We begin with a minibinder of 67 residues, built from three helices, that has no settled way of sitting on its target: the prediction cannot place it with any confidence. The target is a Roadblock/LAMTOR2 domain-containing protein from Pseudonocardiaceae, and the sequence shown may be just one domain of it.

The target sequence: MLDYDALSTELRKLRDNVAGVTDTIIAAVDGIPIIADSAETIDPAKISALAAADLGIARQAAEVIGLGTLNQTVVFSSRGYMAVYAIGRMALMVVLGDKGLNVGRLLHESRPVIERISSILTS

The starting binder: SREEEYIRRLRELAEIFKDPDELDLLYIALMAAVDNYAYVNPDPEEARRLYAEARRIYREARRAWRR

Structure prediction before any mutation:
């Protein structure tokens, strides 16, 4: 049984530690959400499905080019960002950010968060 | 079976995209879900069956939305 409280805590900590993070979602690689810390105005299910597609294309690109195992991919857009992190082989984390997102800070802070989430999902 | 369970997940995924204007996104999501499964679980025959099922789910949604 998944420890949803532990997962929720990790998502909340990331939001608190990185300025500009607006929403976070953990999903299976098929795009079905597991848990979200997100605004009521967004649709985490739809975002998770699109993020899974994004991750899948990025994984294939990394493999074809010879860059090894994909860690993450980031969509940079005029109004914000969508970062998608691989969590092992079967899960992903989506981080949405507004224009104020500190991308460098996110890169630093997300690493231990991904490791803890991976541990929670496999225990 | 794992294949039967994944078909159920593909059908759950199809429920996410209920808007006829999102039929292209539904197709992308379904194909990506099978791609991601096949990447983790390499089995060409299973993949072929899952792609066929994903296409069937898409066609059902398209017909249901009259577009």
């Amino acid at each position: 049984m998944l420890d949803y409280d532990a997962l929720s805590t990790e998502l909340r900590k990331l939001r608190d530690n990185v300025a500009g993070v607006t929403d976070t979602i953990i999903a299976a690689v098929d795009g079905i959400p597991i848990i979200a810390d997100s605004a009521e105005t967004i649709d985490p299910a739809k975002i998770s499905a699109l993020a899974a597609a994004d991750l899948g294309i990025a994984r294939q690109a990394a493999e074809v080019i010879g860059l090894g195992t994909l860690n993450q991919t980031v969509v940079f857009s005029s109004r914000g960002y969508m970062a998608v992190y691989a969590i092992g082989r079967m899960a992903l984390m989506v981080v949405l950010g507004d224009k104020g997102l500190n991308v460098g800070r996110l890169l630093h802070e997300s690493r231990p968060v991904i490791e803890r989430i991976s541990s929670i999902l496999t225990s | 079976s794992r294949e039967e369970e994944y078909i159920r997940r593909l059908r759950e995924l199809a429920e996410i995209f209920k808007d006829p204007d999102e039929l292209d996104l539904l197709y992308i999501a379904l194909m990506a879900a099978v791609d991601n499964y096949a990447y983790v679980n390499p089995d060409p025959e299973e993949a072929r069956r899952l792609y066929a099922e994903a296409r069937r789910i898409y066609r059902e949604a398209r017909r249901a939305w009259r577009r």

Every structure and every change in binding here comes from a computer prediction, with nothing measured at the bench. Each design is made from the best one so far, which we call the working design, and is compared with it.

The first design changes the binder's Leu13 to Ser, in helix 1. With no settled pose, we cannot say what the leucine touches. The predicted effect is negative. The variant is not reliably placed either, but serine offers little greasy surface and favors a helix less than leucine does, and either could matter.

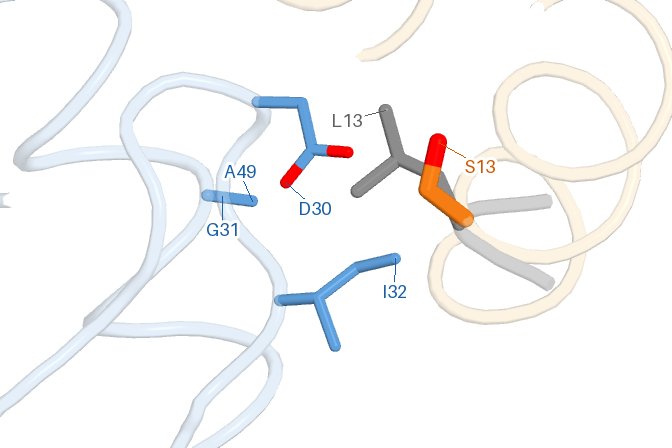
Leu13 to Ser, with the old side chain in gray, the new one in orange, and target residues Asp30, Gly31, Ile32 and Ala49 in blue. These views use one predicted model apiece and draw its polar contacts as dashes; a bond that most other predictions lack is treated as absent in the text.

Next come two substitutions together in helix 1, Leu13 to Arg and Ile16 to Leu, both at positions without known partners. This design is expected to be a weaker binder. Its placement stays uncertain, and from this result alone we cannot divide the cost between the two.

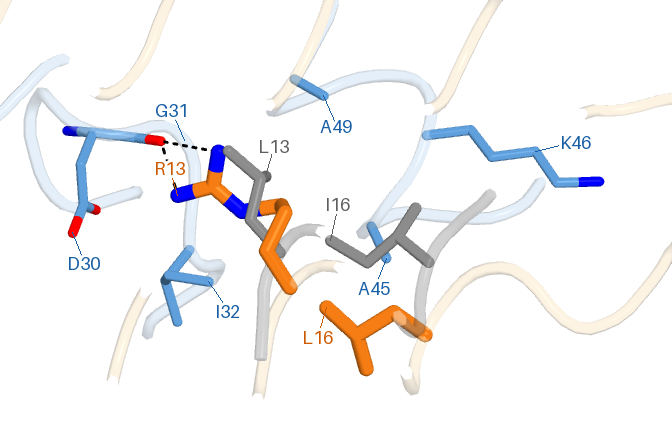
Leu13 to Arg and Ile16 to Leu, shown with target residues including Asp30, Ile32, Ala45 and Lys46.

Now take Leu13 to Arg by itself, again from the unplaced starting design. Predicted binding is essentially unchanged, and no pose emerges. That points to Ile16 to Leu as the costly half of the pair, at least alongside the arginine. It also suggests that position 13 accepts a long, helix-friendly side chain, even a charged one, more readily than a short polar one.

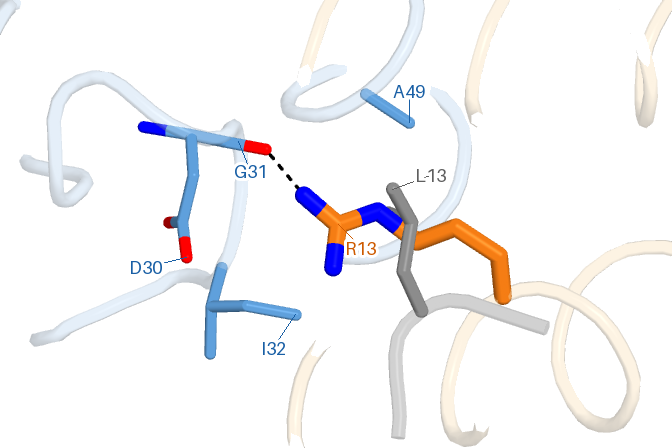
Leu13 to Arg, with the target's Asp30, Gly31, Ile32 and Ala49.

In helix 2, we change Glu22 to His, replacing an acid whose partners we cannot yet assign with a mostly neutral ring. The predicted effect is neutral. The binder remains unplaced, so this tells us little about what the position could do in a formed interface. We keep the glutamate.

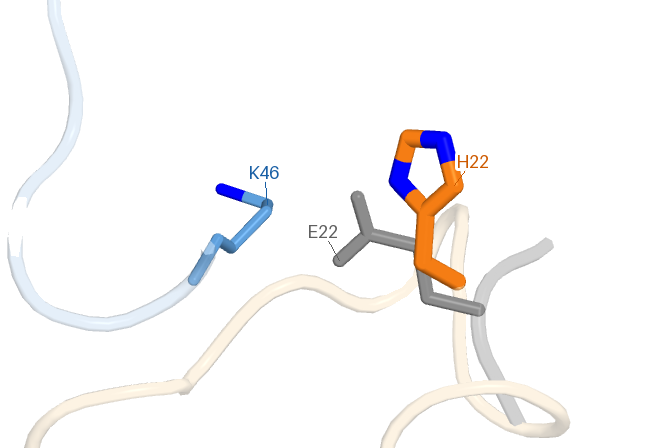
Glu22 to His, with the target's Lys46.

Further along that helix is Ile28 to Arg, at another position with no dependable contacts. The substitution is predicted to weaken binding. There is still no pose to inspect, though a long, charged side chain may disturb packing that the compact, nonpolar isoleucine supports.

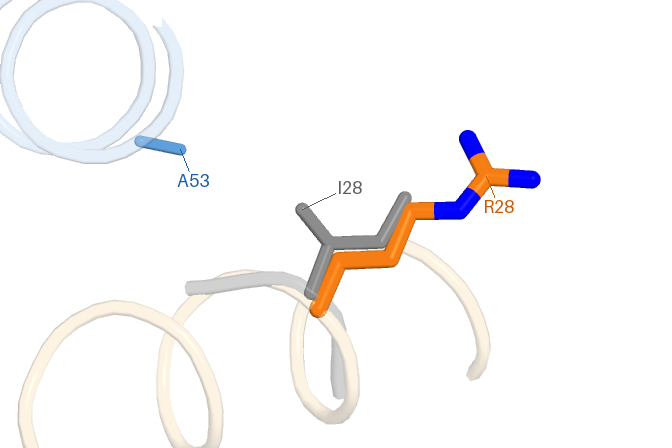
Ile28 to Arg, with the target's Ala53.

The following design changes Leu25 to Glu, also in helix 2 and also without an assigned partner. We expect a weaker binder from it. The complex remains unresolved, so we can only suppose that this position prefers a hydrocarbon to a charge that is costly to bury.

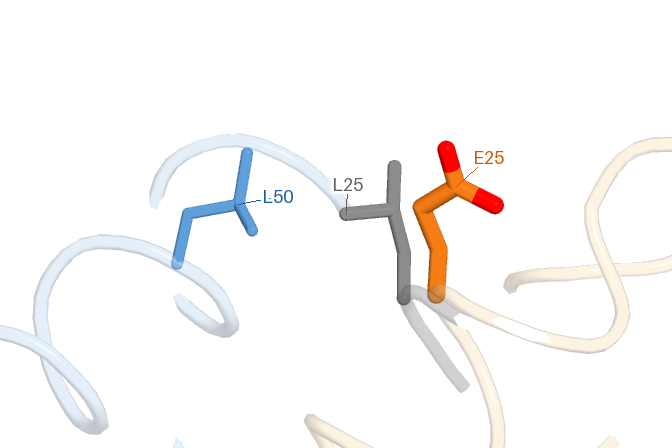
Leu25 to Glu, with the target's Leu50.

Two residues along, we try Tyr27 to Glu, where the tyrosine's contacts are likewise unknown. The predicted effect is positive, and this becomes the working design. For the first time the binder takes a definite position, yet Glu27 makes no lasting contact with the target. The benefit is presumably indirect, perhaps because a charge in place of an aromatic ring discourages competing orientations.

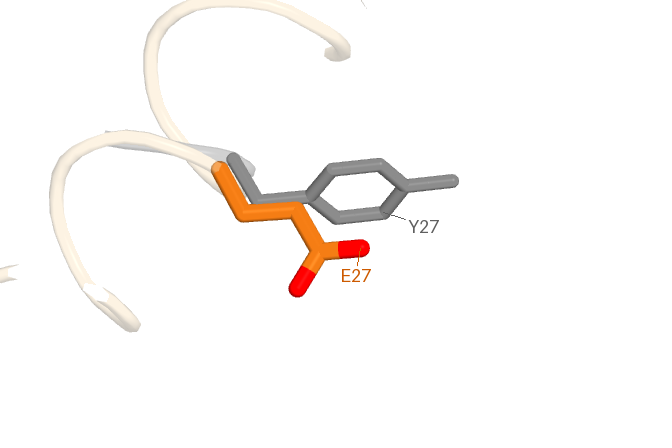
Tyr27 to Glu, with no target residue near enough to draw.

From that design we change Ala32 to Ile. The alanine, in helix 2, rests against the target's Ala53. This is predicted to weaken binding greatly, and the defined pose disappears. Two alanines meeting let the backbones come close, and there is probably no room between them for a branched isoleucine.

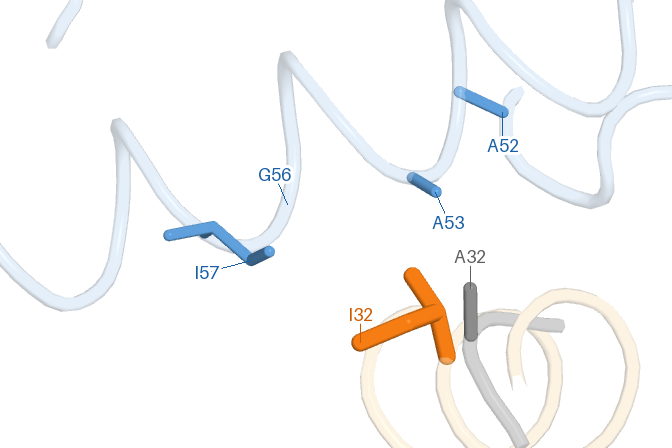
Ala32 to Ile, with the target's Ala52, Ala53, Gly56 and Ile57.

Next door is Ala33 to Phe, where the alanine lies against Asp30 in a target loop. The predicted effect is strongly negative. The binder again loses its place, most likely because a large ring cannot fit where a methyl group sat, and offers the aspartate no good polar partner.

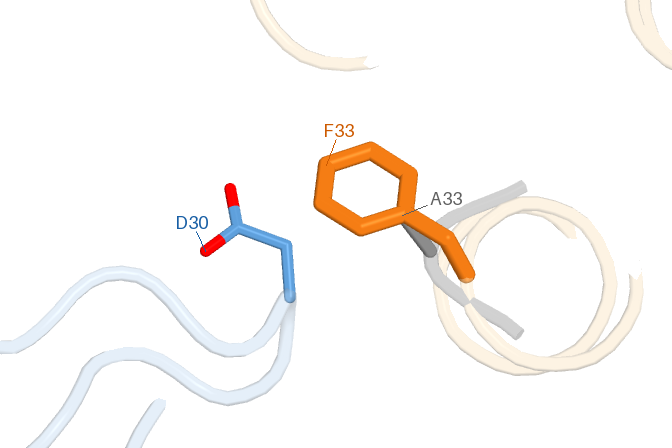
Ala33 to Phe, with the target's Asp30.

We return to position 22 with Glu22 to Pro. In the working design, the glutamate leans on the target's Lys46 and forms a salt bridge with it. The variant is expected to be a much weaker binder, and it cannot be placed. Proline removes the charge pairing and constrains the backbone. Since histidine was tolerated earlier, albeit before there was a pose, lost charge may not be the whole explanation.

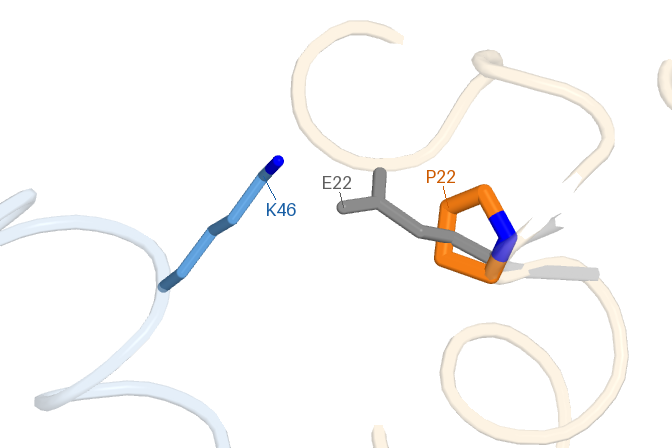
Glu22 to Pro, overlaid on the earlier design's pose, with the target's Lys46.

In the loop between helices 1 and 2, we change Asp19 to Glu. The aspartate has no regular partner on the target. The substitution is predicted to strengthen binding, so we carry it forward. The glutamate, with the same charge and one more methylene, finds no partner either, and the contacts leave this gain unexplained.

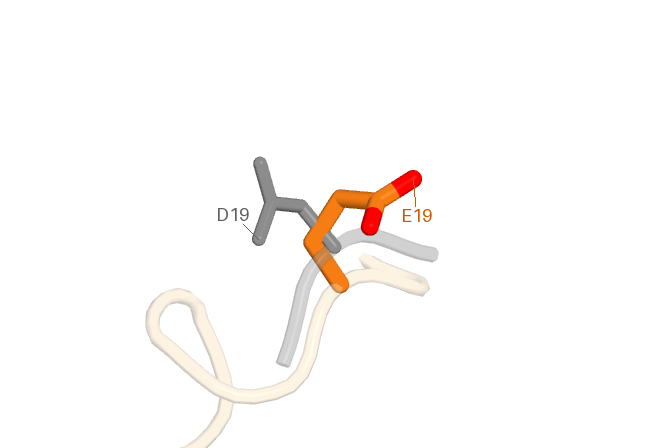
Asp19 to Glu, with no target residue within drawing range.

At the far end of helix 2 comes Tyr39 to Arg. The tyrosine lies against the target's Arg59 and Glu63, and hydrogen bonds to Glu63. The predicted effect is large and negative. No reliable pose survives. Arginine could in principle pair with Glu63, but it gives up the aromatic ring and brings a positive charge toward Arg59, which probably counts for more.

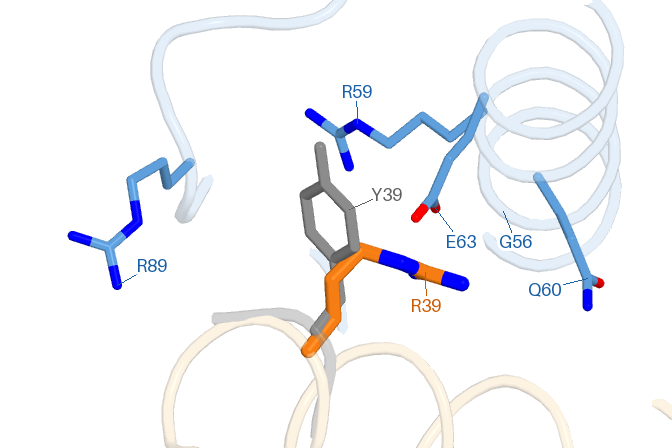
Tyr39 to Arg, with target residues including Arg59, Gln60, Glu63 and Arg89.

The next design combines Glu22 to Asp with Tyr39 to Arg, altering both the salt bridge to the target's Lys46 and the contact with its Arg59 and Glu63. It is predicted to weaken binding, though less severely than the arginine alone. It too lacks a dependable pose, so we cannot tell whether the shorter acid reaches the lysine, or why the drop is smaller.

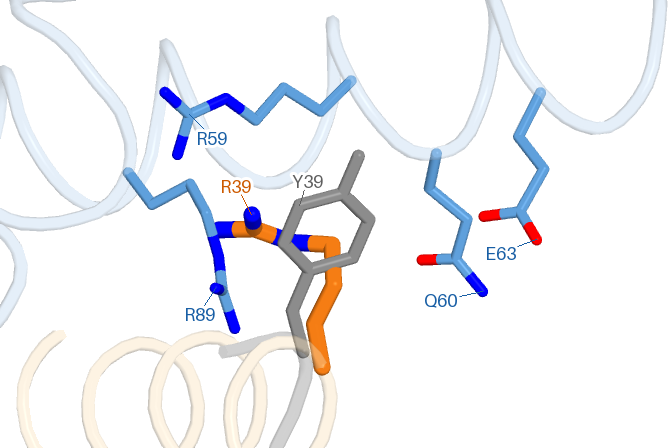
The Tyr39 to Arg substitution of this pair, with the target's Arg59, Gln60, Glu63 and Arg89.

Over in helix 3, we change the binder's Glu46 to Leu. This glutamate makes no consistent contact with the target. The result is expected to be a much stronger binder, and it is our new working design. Leu46 stays off the target too, but the interface shifts. The binder's Tyr37 now presses against the target's Asp30 and hydrogen bonds to it, while Tyr39 gains contact with the target's Arg89. The binder's Tyr6 leaves Asp30, and its Val40 leaves Arg89. Perhaps leucine alters the binder's own packing, and with it the way helix 2 is presented.

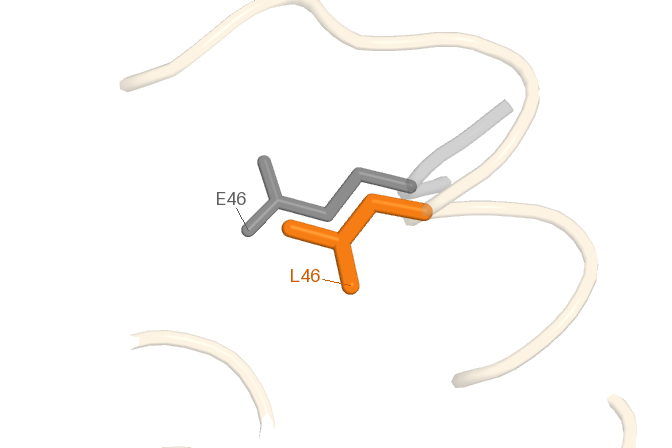
Glu46 to Leu in the binder, with no target residue close enough to show.

Now we pair Glu12 to Leu with Asn41 to Tyr. Glu12, in helix 1, sits against the target's Ile32, while Asn41, in the loop after helix 2, has no steady partner. The predicted effect is positive, and both substitutions are kept. Leu12 retains the contact with Ile32, and Tyr41 makes no persistent one. Leucine is a more natural neighbor for isoleucine than an acid is, but neither substitution was tested alone, so the credit belongs to the pair.

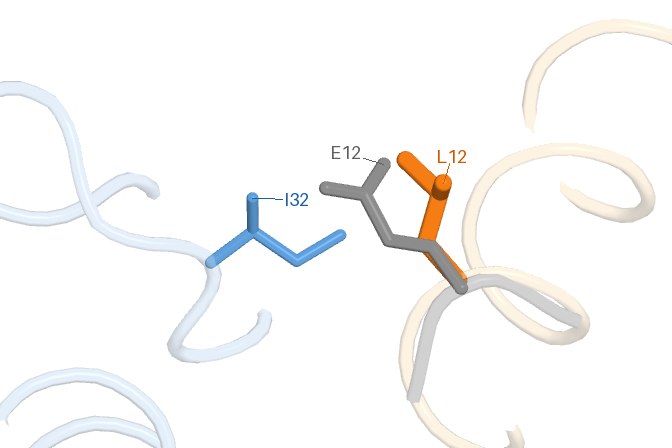
Glu12 to Leu, with the target's Ile32.

Another pair follows, Glu4 to Ala and Tyr39 to Arg. Glu4, in helix 1, has no stable target contact. Tyr39 by now lies against the target's Arg59 and Arg89, with a backbone hydrogen bond to Arg89. This design is predicted to weaken binding, although the pose holds. Ala4 remains out of contact, and Arg39 still meets Arg59 but loses Arg89. The binder's Val40 trades the target's Val29 for Arg89, its Tyr41 reaches Met90, and its Leu13 reaches Ile32. Given the earlier result for Tyr39 to Arg alone, the likely culprit is a positive charge placed among the target's arginines.

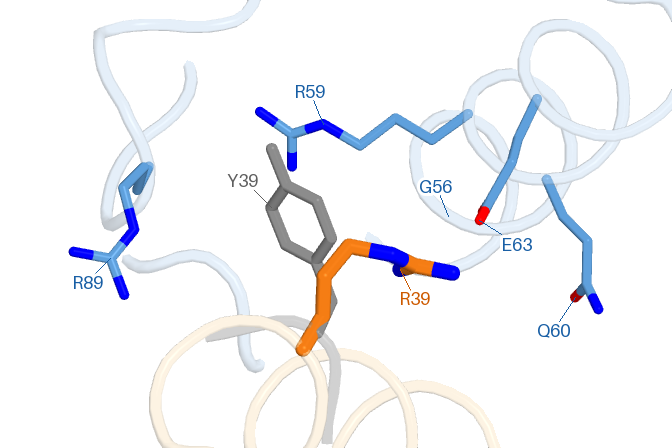
Tyr39 to Arg, with the target's Gly56, Arg59, Gln60, Glu63 and Arg89.

We then try Tyr6 to Ile with Ala32 to Gly. Tyr6, in helix 1, no longer holds a target contact, and Ala32 rests on the target's Ala53. The pair is predicted to strengthen binding and becomes the working design. Ile6 has no lasting partner, Gly32 only grazes Ala53, and the binder's Tyr37 gains contact with the target's Val29. Removing the methyl group may let helix 2 settle closer, which would fit the poor showing of isoleucine at position 32, but Ile6 could equally contribute.

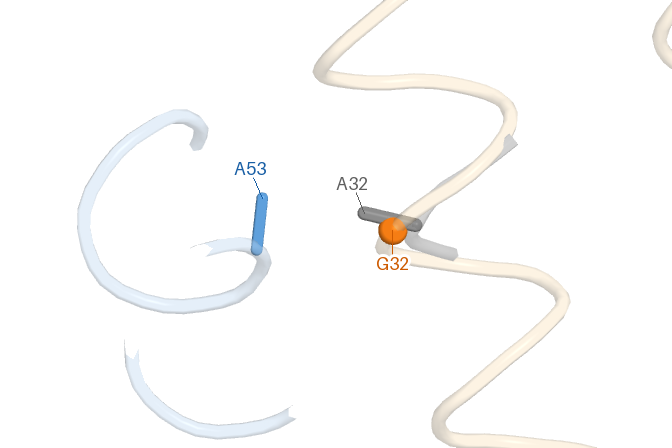
Ala32 to Gly, with the target's Ala53.

Back in helix 1, we change Arg9 to Val. The arginine forms a salt bridge with the target's Asp30 and lies along its Ile32. We expect a far weaker binder, and the prediction can no longer place it. Valine has neither the charge nor the reach of arginine, so it probably gives up both interactions at once.

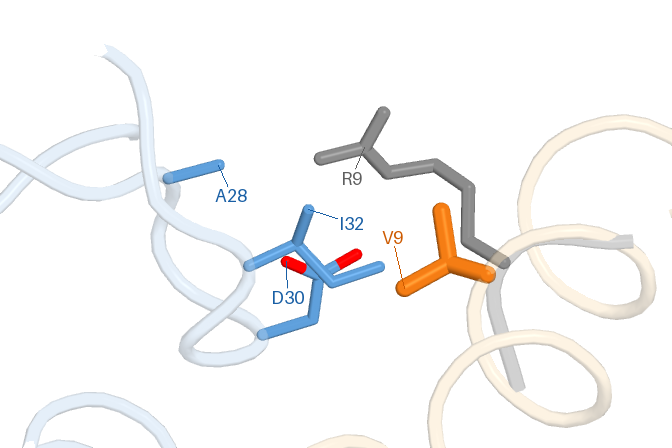
Arg9 to Val, superimposed on the earlier design's pose, with the target's Ala28, Asp30 and Ile32.

The best design overall is therefore the one that added Ile6 and Gly32, and it also carries Leu12, Glu19, Glu27, Tyr41 and Leu46. It is expected to be a much stronger binder than the start, with a confidently predicted interface.

Its sequence: SREEEIIRRLRLLAEIFKEPDELDLLEIALMGAVDNYAYVYPDPELARRLYAEARRIYREARRAWRR

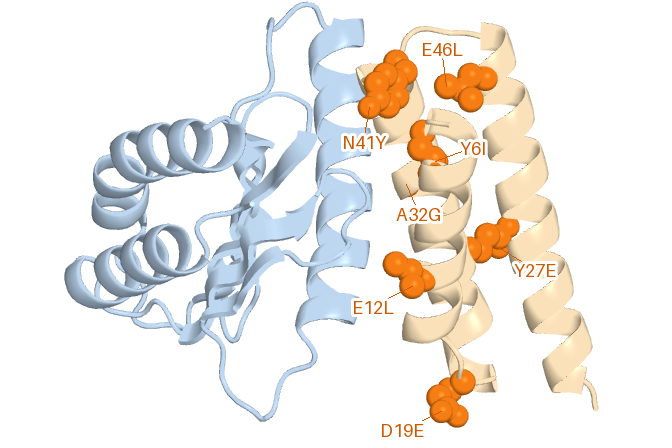
The whole final complex, with the target in pale blue, the binder in pale orange, and side chains that differ from the start as orange spheres.

So what does this target want? Around its loop containing Val29, Asp30 and Ile32, the predictions favor a long, positive side chain at binder position 9, pairing with Asp30 and covering Ile32 alongside Leu13. From helix 2, Tyr37 hydrogen bonds to Asp30, Asn36 hydrogen bonds to the backbone of the target's Val29 and Ala52, and Val40 nestles against its Val29, Arg89 and Met90. Those three binder residues were never varied, so their importance is inferred from the structure alone.

Along the target helix running from Ala45 to Ala53, the predictions favor nonpolar cover and a close fit. The binder's Ile16 meets Ala45 and Lys46, its untested Phe17 meets Lys46, Ala49 and Leu50, and its Leu25 meets Leu50, while Glu22 supplies an acid for Lys46. Binder positions 32 and 33 do best small, and position 39 does better with tyrosine than arginine beside the target's Arg59 and Arg89.

The predictions argue against bulk at 32 or 33, arginine at 39, proline at 22 and valine at 9. More tentatively, since these were tried before there was a pose, they disfavor serine at 13, leucine at 16 and the charges tried at 25 and 28. They also favor looking beyond the contact surface, because Glu19, Glu27 and Leu46 each improve predicted binding without any steady hold on the target.